Substitutions in a minibinder against a Planctomycetota methicillin resistance protein

The target was a methicillin resistance protein from Planctomycetota, or possibly one domain of it. Its site was a mostly helical surface of leucines, valines and aromatic residues, bordered by charged side chains.

Target sequence: MAKRKPLGQVEMELLQAVERLQPVSVRALAEHLAETTGQARTTVLTMLERLRTKGYLSRKKIKNVNHYSTRVAMKDILPQLVADFVQRTLGGAVSPVVAYLQNKETLSREEIQELKALVNELESTDSQQDGGPEQ

Starting binder, 73 residues: SPSSSSRERRLGALFIALYIIAYKNGDPKAARTAARLLRDFLRSGGEAAPEIERLFKENFGSDFFRQFERDAQ

Predicted starting complex, target first:
């Protein structure tokens, strides 16, 4: 299956803002972002349409004004984001976390088991990389 | 840079990933546990903490960082 291109930081912020405010008009979103980031309304429209073309957003008219909503649930985006993040920052090396957790006296046994399950999931996500043998 | 700084950055990145995975799974107990682990690490991490915070926001956005802060209490 073809991998979706990584989202840049600005695109991620916009997607998150749409998810919070949806359904949201360009004007309402631009007003919100001007308070936090200072982005111009024309830049916001261009990015919304780019995200819509990429399949992240849907567009619907409400009272004859275009409104945007997320087409893809954030939970469906996160696995790819985590895989990309782990690959870039960790190179797949998760063993230091296990040792750290085993020596952390402030964590209960139940909490340690919860975190180890997450580590196992992280390792499974990383081990499904198709590019590994080429090195 | 010192080897302890590199180790701390890698541990911080791992703790970010654990939190995001717990959040994705819809497991609020695990998410709170991972969030508290990351927060405690950031509070003890000295000079590495601002770098780890930037890394979180750059890769997952400010909304997830604010949610992490809420989950960490």
């Amino acid at each position: 299956m073809a991998k979706r291109k990584p989202l840049g930081q600005v695109e991620m912020e916009l997607l998150q803002a749409v998810e919070r405010l949806q359904p949201v008009s360009v004007r309402a979103l631009a007003e919100h972002l001007a308070e936090t980031t200072g982005q111009a309304r024309t830049t916001v429209l261009t990015m919304l349409e780019r995200l819509r073309t990429k399949g992240y957003l849907s567009r619907k008219k409400i009272k004859n004004v275009n409104h945007y909503s997320t087409r893809v649930a954030m939970k469906d985006i996160l696995p790819q984001l985590v895989a990309d993040f782990v690959q870039r920052t960790l190179g797949g090396a998760v063993s230091p976390v296990v040792a750290y957790l085993q020596n952390k006296e402030t964590l209960s046994r139940e909490e340690i088991q919860e975190l180890k399950a997450l580590v196992n999931e992280l390792e499974s996500t990383d081990s499904q990389q198709d590019g590994g043998p080429e090195q | 840079s010192p080897s302890s700084s590199s180790r701390e950055r890698r541990l911080g990145a791992l703790f970010i990933a654990l939190y995001i995975i717990a959040y994705k799974n819809g497991d609020p107990k695990a998410a709170r546990t991972a969030a508290r682990l990351l927060r405690d690490f950031l509070r003890s991490g000295g000079e590495a903490a601002p770098e780890i915070e930037r890394l979180f926001k750059e890769n997952f956005g400010s909304d997830f960082f604010r949610q992490f802060e809420r989950d960490a209490q």

Every structure and binding outcome here came from computational prediction, not measurement. Substituted positions are always the binder's, and the residues they touched are the target's. The starting binder served as the first lead.

Mutant 1 combined Ile16→Leu in helix 1, where isoleucine lay against target Phe85, with Gly61→Glu in a loop that grazed Met12, Glu13 and Gln16. Predicted binding was much weaker, and no reliable complex emerged. A glutamate may have strained the loop or repelled target Glu13.

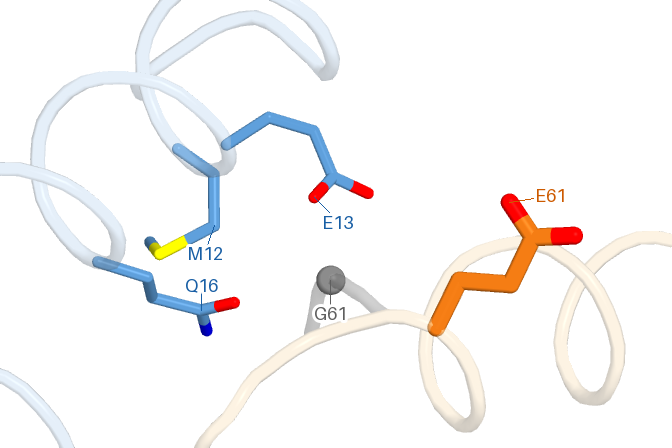
Gly61→Glu overlaid on the lead's pose near target Met12, Glu13 and Gln16, with the old residue gray, the new orange and the target's blue. Each close-up shows one of several predicted models, with close polar atoms joined by dashes; only those that persist from model to model count as bonds in the text.

Mutant 2 carried Arg9→Tyr, Asn25→Arg and Asn59→Asp. In helix 1, Arg9 had brushed target Thr89 and Asn25 had hydrogen-bonded to Glu121. In helix 3, Asn59 had touched Phe85 and hydrogen-bonded to Arg88. Predicted binding was improved, and this became the current lead. Tyr9 rested on Thr89, Arg25 lay against Leu118 and Glu121, and Asp59 kept Phe85 while forming a salt bridge with Arg88. Gaining a charge pair without extra bulk plausibly helped, though any of the three could have contributed.

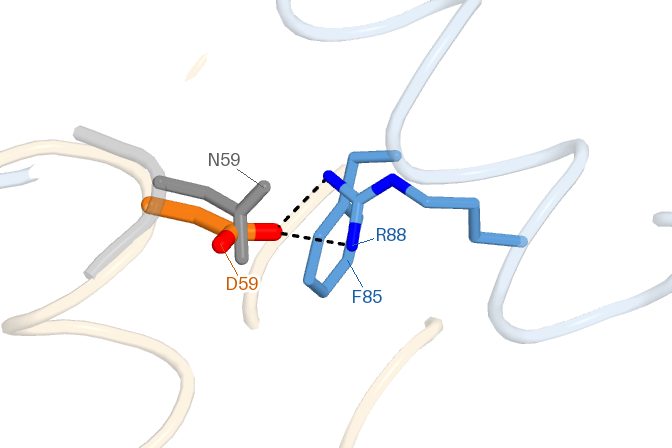
Asn59→Asp beside target Phe85 and Arg88.

Mutant 3 made Leu37→Ile, Phe60→Tyr and Ser62→Glu. Leu37 in helix 2 had touched target Leu107 and Leu115, Phe60 in helix 3 had nestled against Leu81, Val82 and Phe85, and Ser62 in helix 4 had hydrogen-bonded to Glu13. It came out far behind in the prediction, without a dependable pose. A hydroxyl in a nonpolar patch and an acid facing Glu13 were both possible causes.

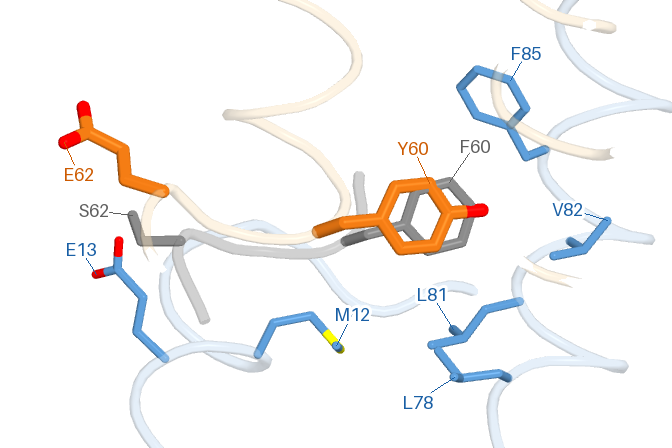
Phe60→Tyr and Ser62→Glu with target Glu13, Leu81, Val82 and Phe85.

Mutant 4 paired Ala13→Met with Leu55→Lys in helix 3. Both original residues had contacted target Phe85, and Ala13 also Thr89 and Leu90. This was a much poorer predicted binder, and its placement was uncertain. Added bulk or charge near Phe85 may have disrupted the packing.

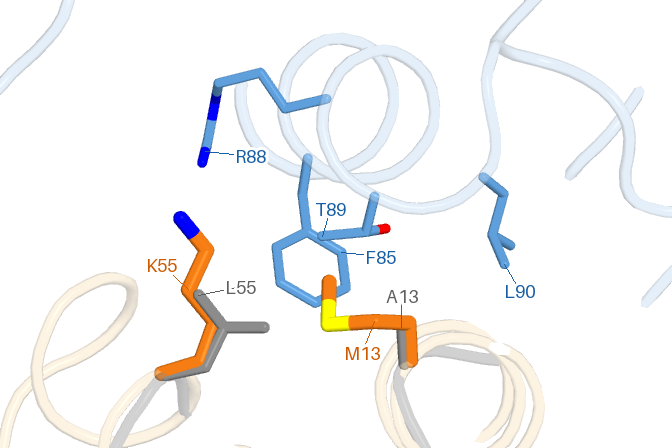
Ala13→Met and Leu55→Lys overlaid on the lead's pose near target Phe85, Thr89 and Leu90.

Mutant 5 introduced Leu18→Asp and Glu58→Arg. Leu18 had sat against target Leu118 and Val119, while Glu58 scarcely reached Gln9. Predicted binding was reduced. Arg58 stayed peripheral, but Asp18 lay against Leu115, Leu118 and the like-charged Glu114, and binder Ala17 lost Phe85 and Leu122. An acid in those surroundings seemed the likelier cost.

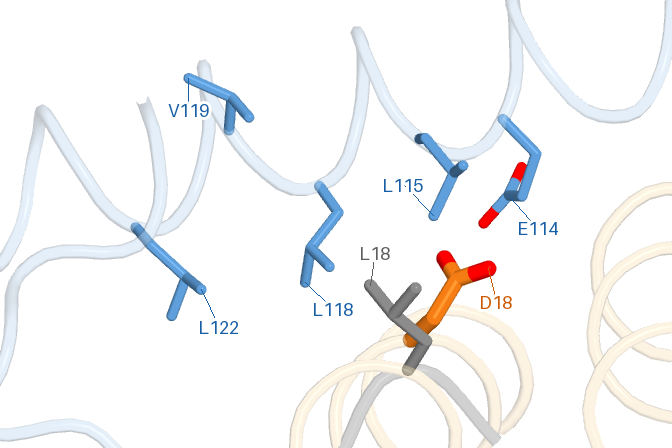
Leu18→Asp among target Glu114, Leu115, Leu118 and Val119.

Mutant 6 contained Leu18→Phe, Lys29→His and Asp63→Asn. Leu18 had touched target Leu118 and Val119, while Lys29 and Asp63 had formed salt bridges with Glu114 and Arg20, respectively. Predicted binding was far weaker, with no trustworthy arrangement of the chains. Removing two charge pairs while enlarging a packing residue may have been too disruptive.

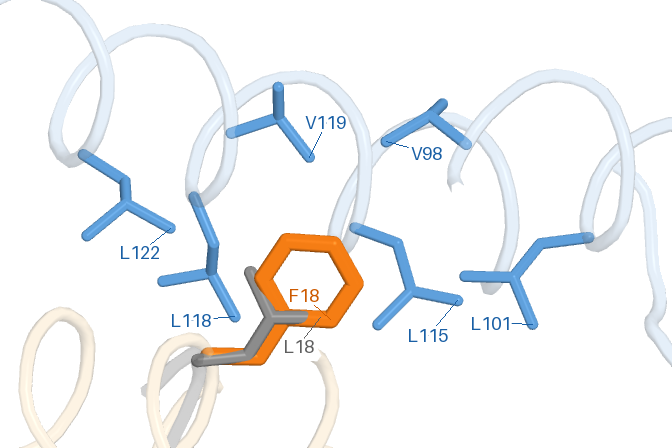
Leu18→Phe overlaid on the lead's pose near target Leu115, Leu118 and Val119.

Mutant 7 combined Ile21→Val, Lys24→Arg and Leu55→Gly. Ile21 had contacted target Val82, Glu121 and Leu122, Lys24 had touched Leu78 and Pro79 and paired with Glu121, and Leu55 had leaned on Phe85. The prediction put it far behind. Arg24 preserved the lysine's contacts and Val21 traded Val82 for Leu118, but binder Gly55 and Ala17 both lost Phe85. Uncovering that ring, or loosening helix 3 with glycine, could explain the drop.

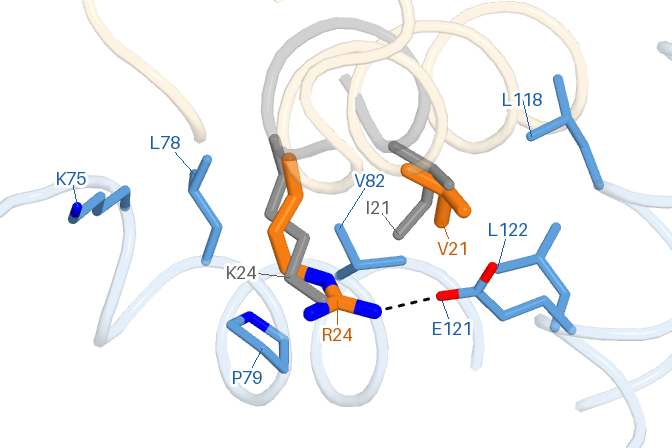
Ile21→Val and Lys24→Arg with target Leu78, Pro79, Val82 and Glu121.

Mutant 8 made Arg10→Lys and Ala13→Arg, at two helix 1 positions that had touched target Leu90. Predicted binding was greatly reduced, and no convincing pose was found. Arginine probably fitted poorly in the alanine's space beside Phe85.

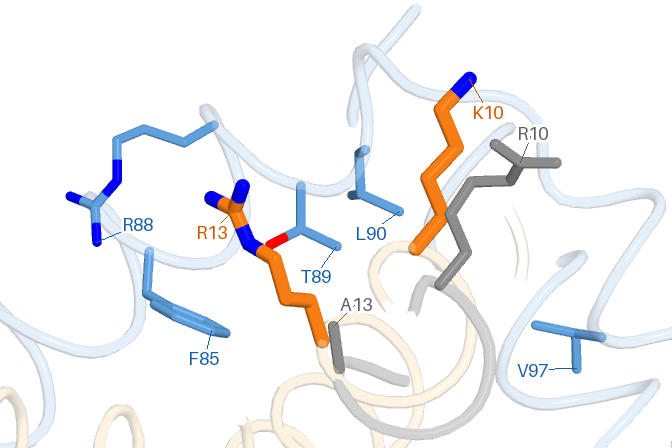
Arg10→Lys and Ala13→Arg near target Phe85, Arg88, Thr89 and Leu90.

Mutant 9 carried Leu55→Ile and Asp59→Glu. Both positions had contacted target Phe85, with Asp59 also bridging to Arg88. It was a far poorer predicted binder. The new residues kept those contacts and binder Phe15 gained Tyr100, so the contacts did not explain the result.

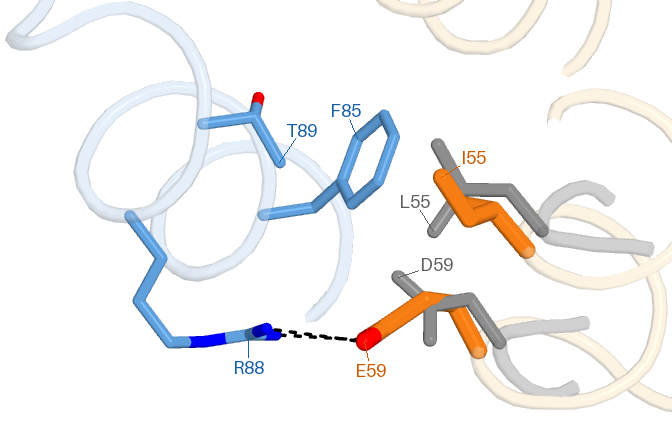
Leu55→Ile and Asp59→Glu beside target Phe85, Arg88 and Thr89.

Mutant 10 brought together Ala17→Trp, Lys24→Ile and Phe60→Tyr. Ala17 had touched target Phe85 and Leu122, Lys24 had reached Leu78, Pro79 and Glu121, and Phe60 had covered Leu81, Val82 and Phe85. Predicted binding was much weaker, leaving the complex unresolved. Tryptophan may have been too large, and the tyrosine was again suspect.

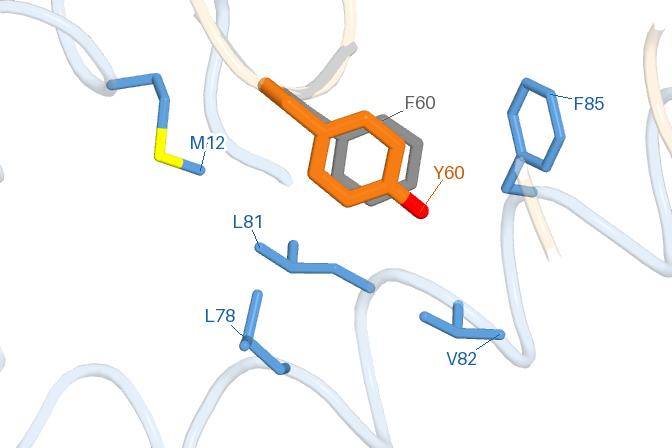
Phe60→Tyr overlaid on the lead's pose near target Leu81, Val82 and Phe85.

Mutant 11 made Leu14→Ser and Lys24→Ala in helix 1. Leu14 had lain against target Leu90, Val94 and Val97, and Lys24 against Leu78 and Pro79, with a salt bridge to Glu121. Predicted binding was stronger, making this the current lead. Ser14 retained both valines and Ala24 retained Leu78 and Pro79. Binder Leu11 and Phe15 gained Val97, and Phe15 also Tyr100, although a few contacts elsewhere lapsed. Shorter side chains may have let the helix settle more favorably, outweighing the lost salt bridge.

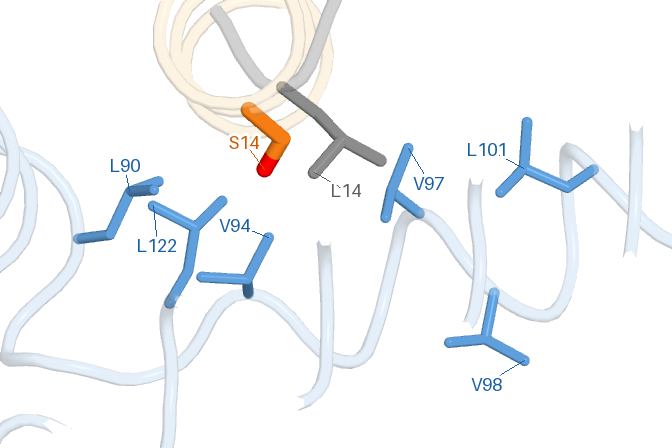
Leu14→Ser facing target Leu90, Val94 and Val97.

Mutant 12 changed the same positions with Ser14→Ala and Ala24→Gly. Serine had touched target Val94 and Val97, and alanine Leu78 and Pro79. Predicted binding was essentially unchanged, so the current lead stayed. Ala14 kept only Val97, and Gly24 merely skimmed Lys75 and Leu78, suggesting that neither the serine hydroxyl nor the alanine methyl was essential.

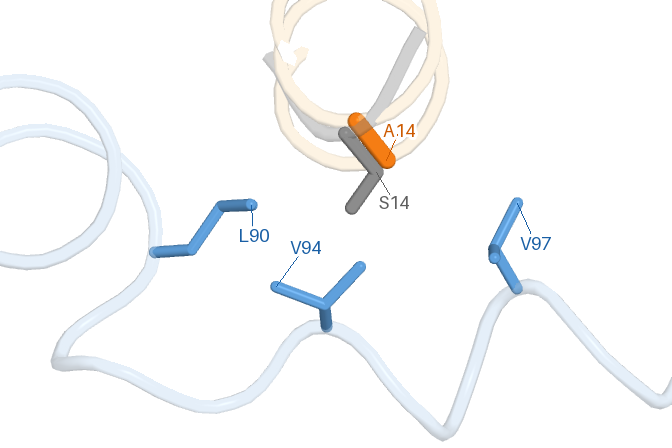
Ser14→Ala near target Leu90, Val94 and Val97.

Mutant 13 contained Leu18→Ser, Phe60→Leu and Ser62→His. Leu18 had contacted target Val97, Leu118, Val119 and Leu122, Phe60 had covered Leu81, Val82 and Phe85, and Ser62 had hydrogen-bonded to Gln9 and Glu13. It fell far behind in the prediction and could not be placed reliably. Shrinking two hydrophobic anchors at once was a likely reason.

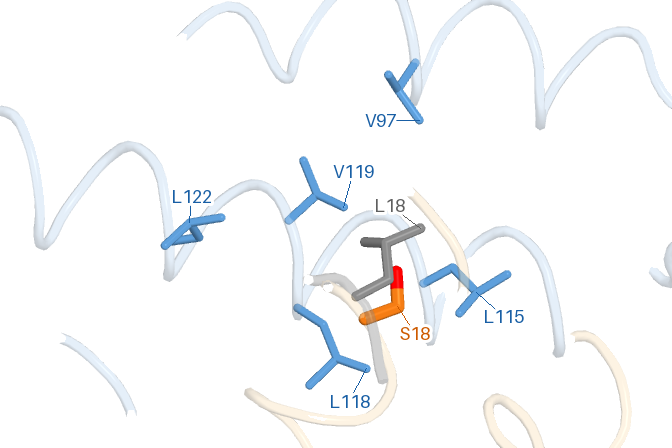
Leu18→Ser among target Val97, Leu118, Val119 and Leu122.

Mutant 14 paired Ser14→Asn, where serine had touched target Val94 and Val97, with Arg25→Val, where arginine by now formed a salt bridge with Glu121. Predicted binding was sharply reduced. Asn14 added Leu90, but Val25 hardly reached Leu118, binder Leu11 and Phe15 lost Val97, and binder Asp59 lost a bridge to Lys5. Renewed bulk at position 14 and the missing charge pairs may each have mattered.

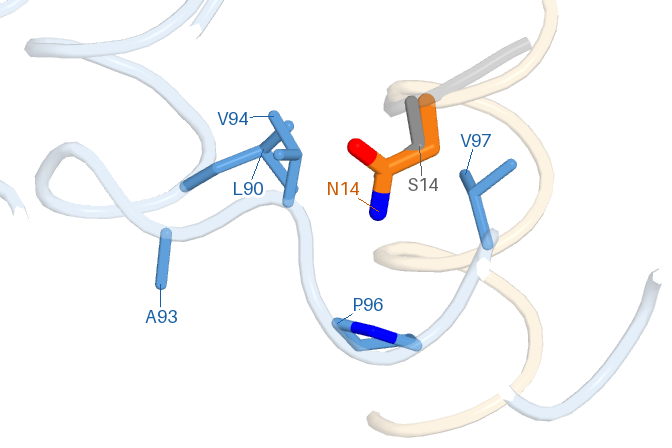
Ser14→Asn beside target Leu90, Val94 and Val97.

Mutant 15 introduced Ile21→Phe and Ser62→Arg. Ile21 had touched target Pro79, Val82, Leu118 and Leu122, and Ser62 had hydrogen-bonded to Gln9 and Glu13. It came out ahead in the prediction and became the current lead. Phe21 lay across Leu118, Glu121 and Leu122, while Arg62 kept the backbone hydrogen bond to Glu13 and added a salt bridge. The broad ring, the complementary charge or both probably helped.

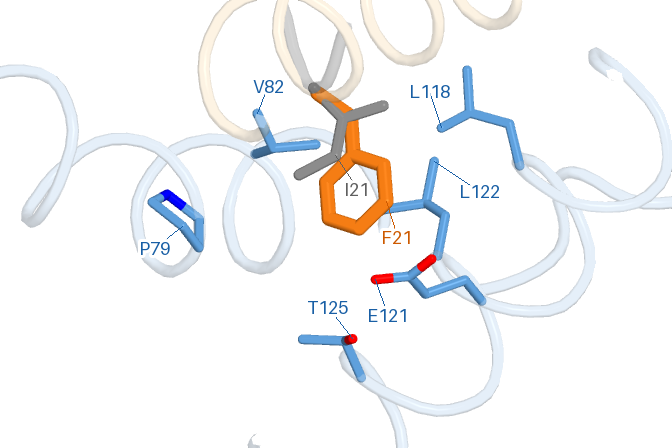
Ile21→Phe with target Val82, Leu118, Glu121 and Leu122.

Mutant 16 made Ala13→Leu and Leu18→Phe. Ala13 had contacted target Phe85 and Leu90, and Leu18 had contacted Leu118 and Val119. It was a poorer predicted binder. Leu13 added Thr89 and Phe18 added Val94, Val97 and Leu115, yet binder Leu55 lost Phe85 and Thr89. The extra bulk may have displaced useful packing.

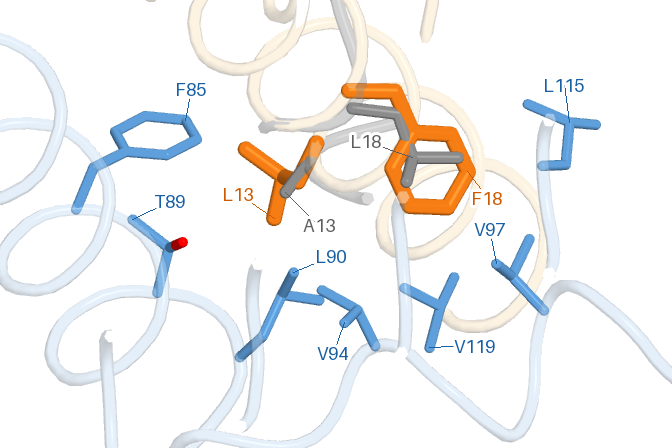
Ala13→Leu and Leu18→Phe with target Phe85, Thr89, Val97 and Leu115.

Mutant 17 combined Phe15→Tyr with Thr33→Trp in helix 2. Phe15 had rested on target Val97 and Tyr100, and Thr33 on Glu111 and Leu115. Predicted binding was about the same, and neither substitution was kept. Tyr15 touched Val97 and Leu101, and Trp33 only Leu115, suggesting that this edge tolerated larger rings without benefiting.

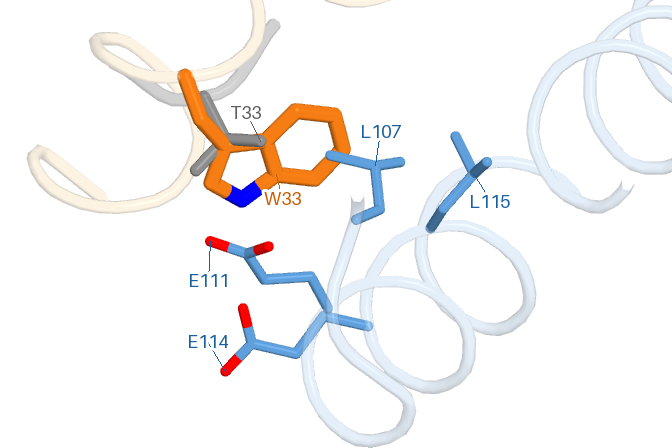
Thr33→Trp near target Leu107, Glu111, Glu114 and Leu115.

The best design was mutant 15, carrying Arg9→Tyr, Leu14→Ser, Ile21→Phe, Lys24→Ala, Asn25→Arg, Asn59→Asp and Ser62→Arg. Its interface was confidently modelled, and its predicted binding was much stronger than the starting binder's.

Final sequence: SPSSSSREYRLGASFIALYIFAYARGDPKAARTAARLLRDFLRSGGEAAPEIERLFKEDFGRDFFRQFERDAQ

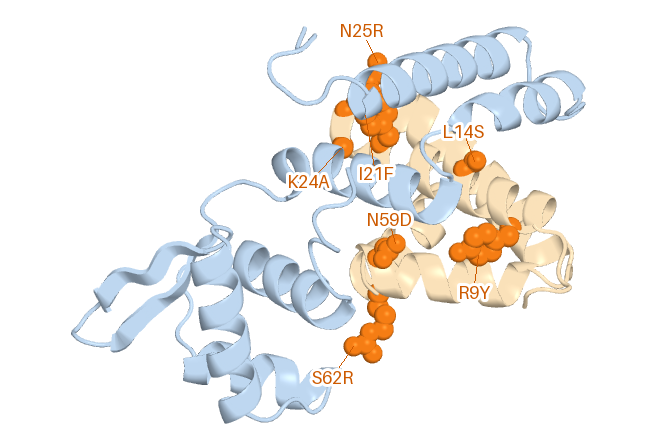
The final complex, with the target pale blue, the binder pale orange and side chains differing from the start as orange spheres.

Overall, the predictions favored a closely fitted hydrophobic center with complementary charges around it, though no substitution was tested alone. Target Phe85 was best surrounded by binder Ala13, Ile16, Ala17, Leu55 and Phe60, and the target's Leu118 region by binder Leu18 and Phe21. Small residues suited binder positions 14 and 24. At the rim, the favored binder residues were Arg25 facing target Glu121, Asp59 facing Lys5 and Arg88, Arg62 facing Glu13, and Asp63 facing Arg20. The predictions disfavored mutants that enlarged binder positions 13 or 17, replaced Leu18, Leu55 or Phe60, removed the charge at 25 or 63, or added acids near target Glu13 or Glu114.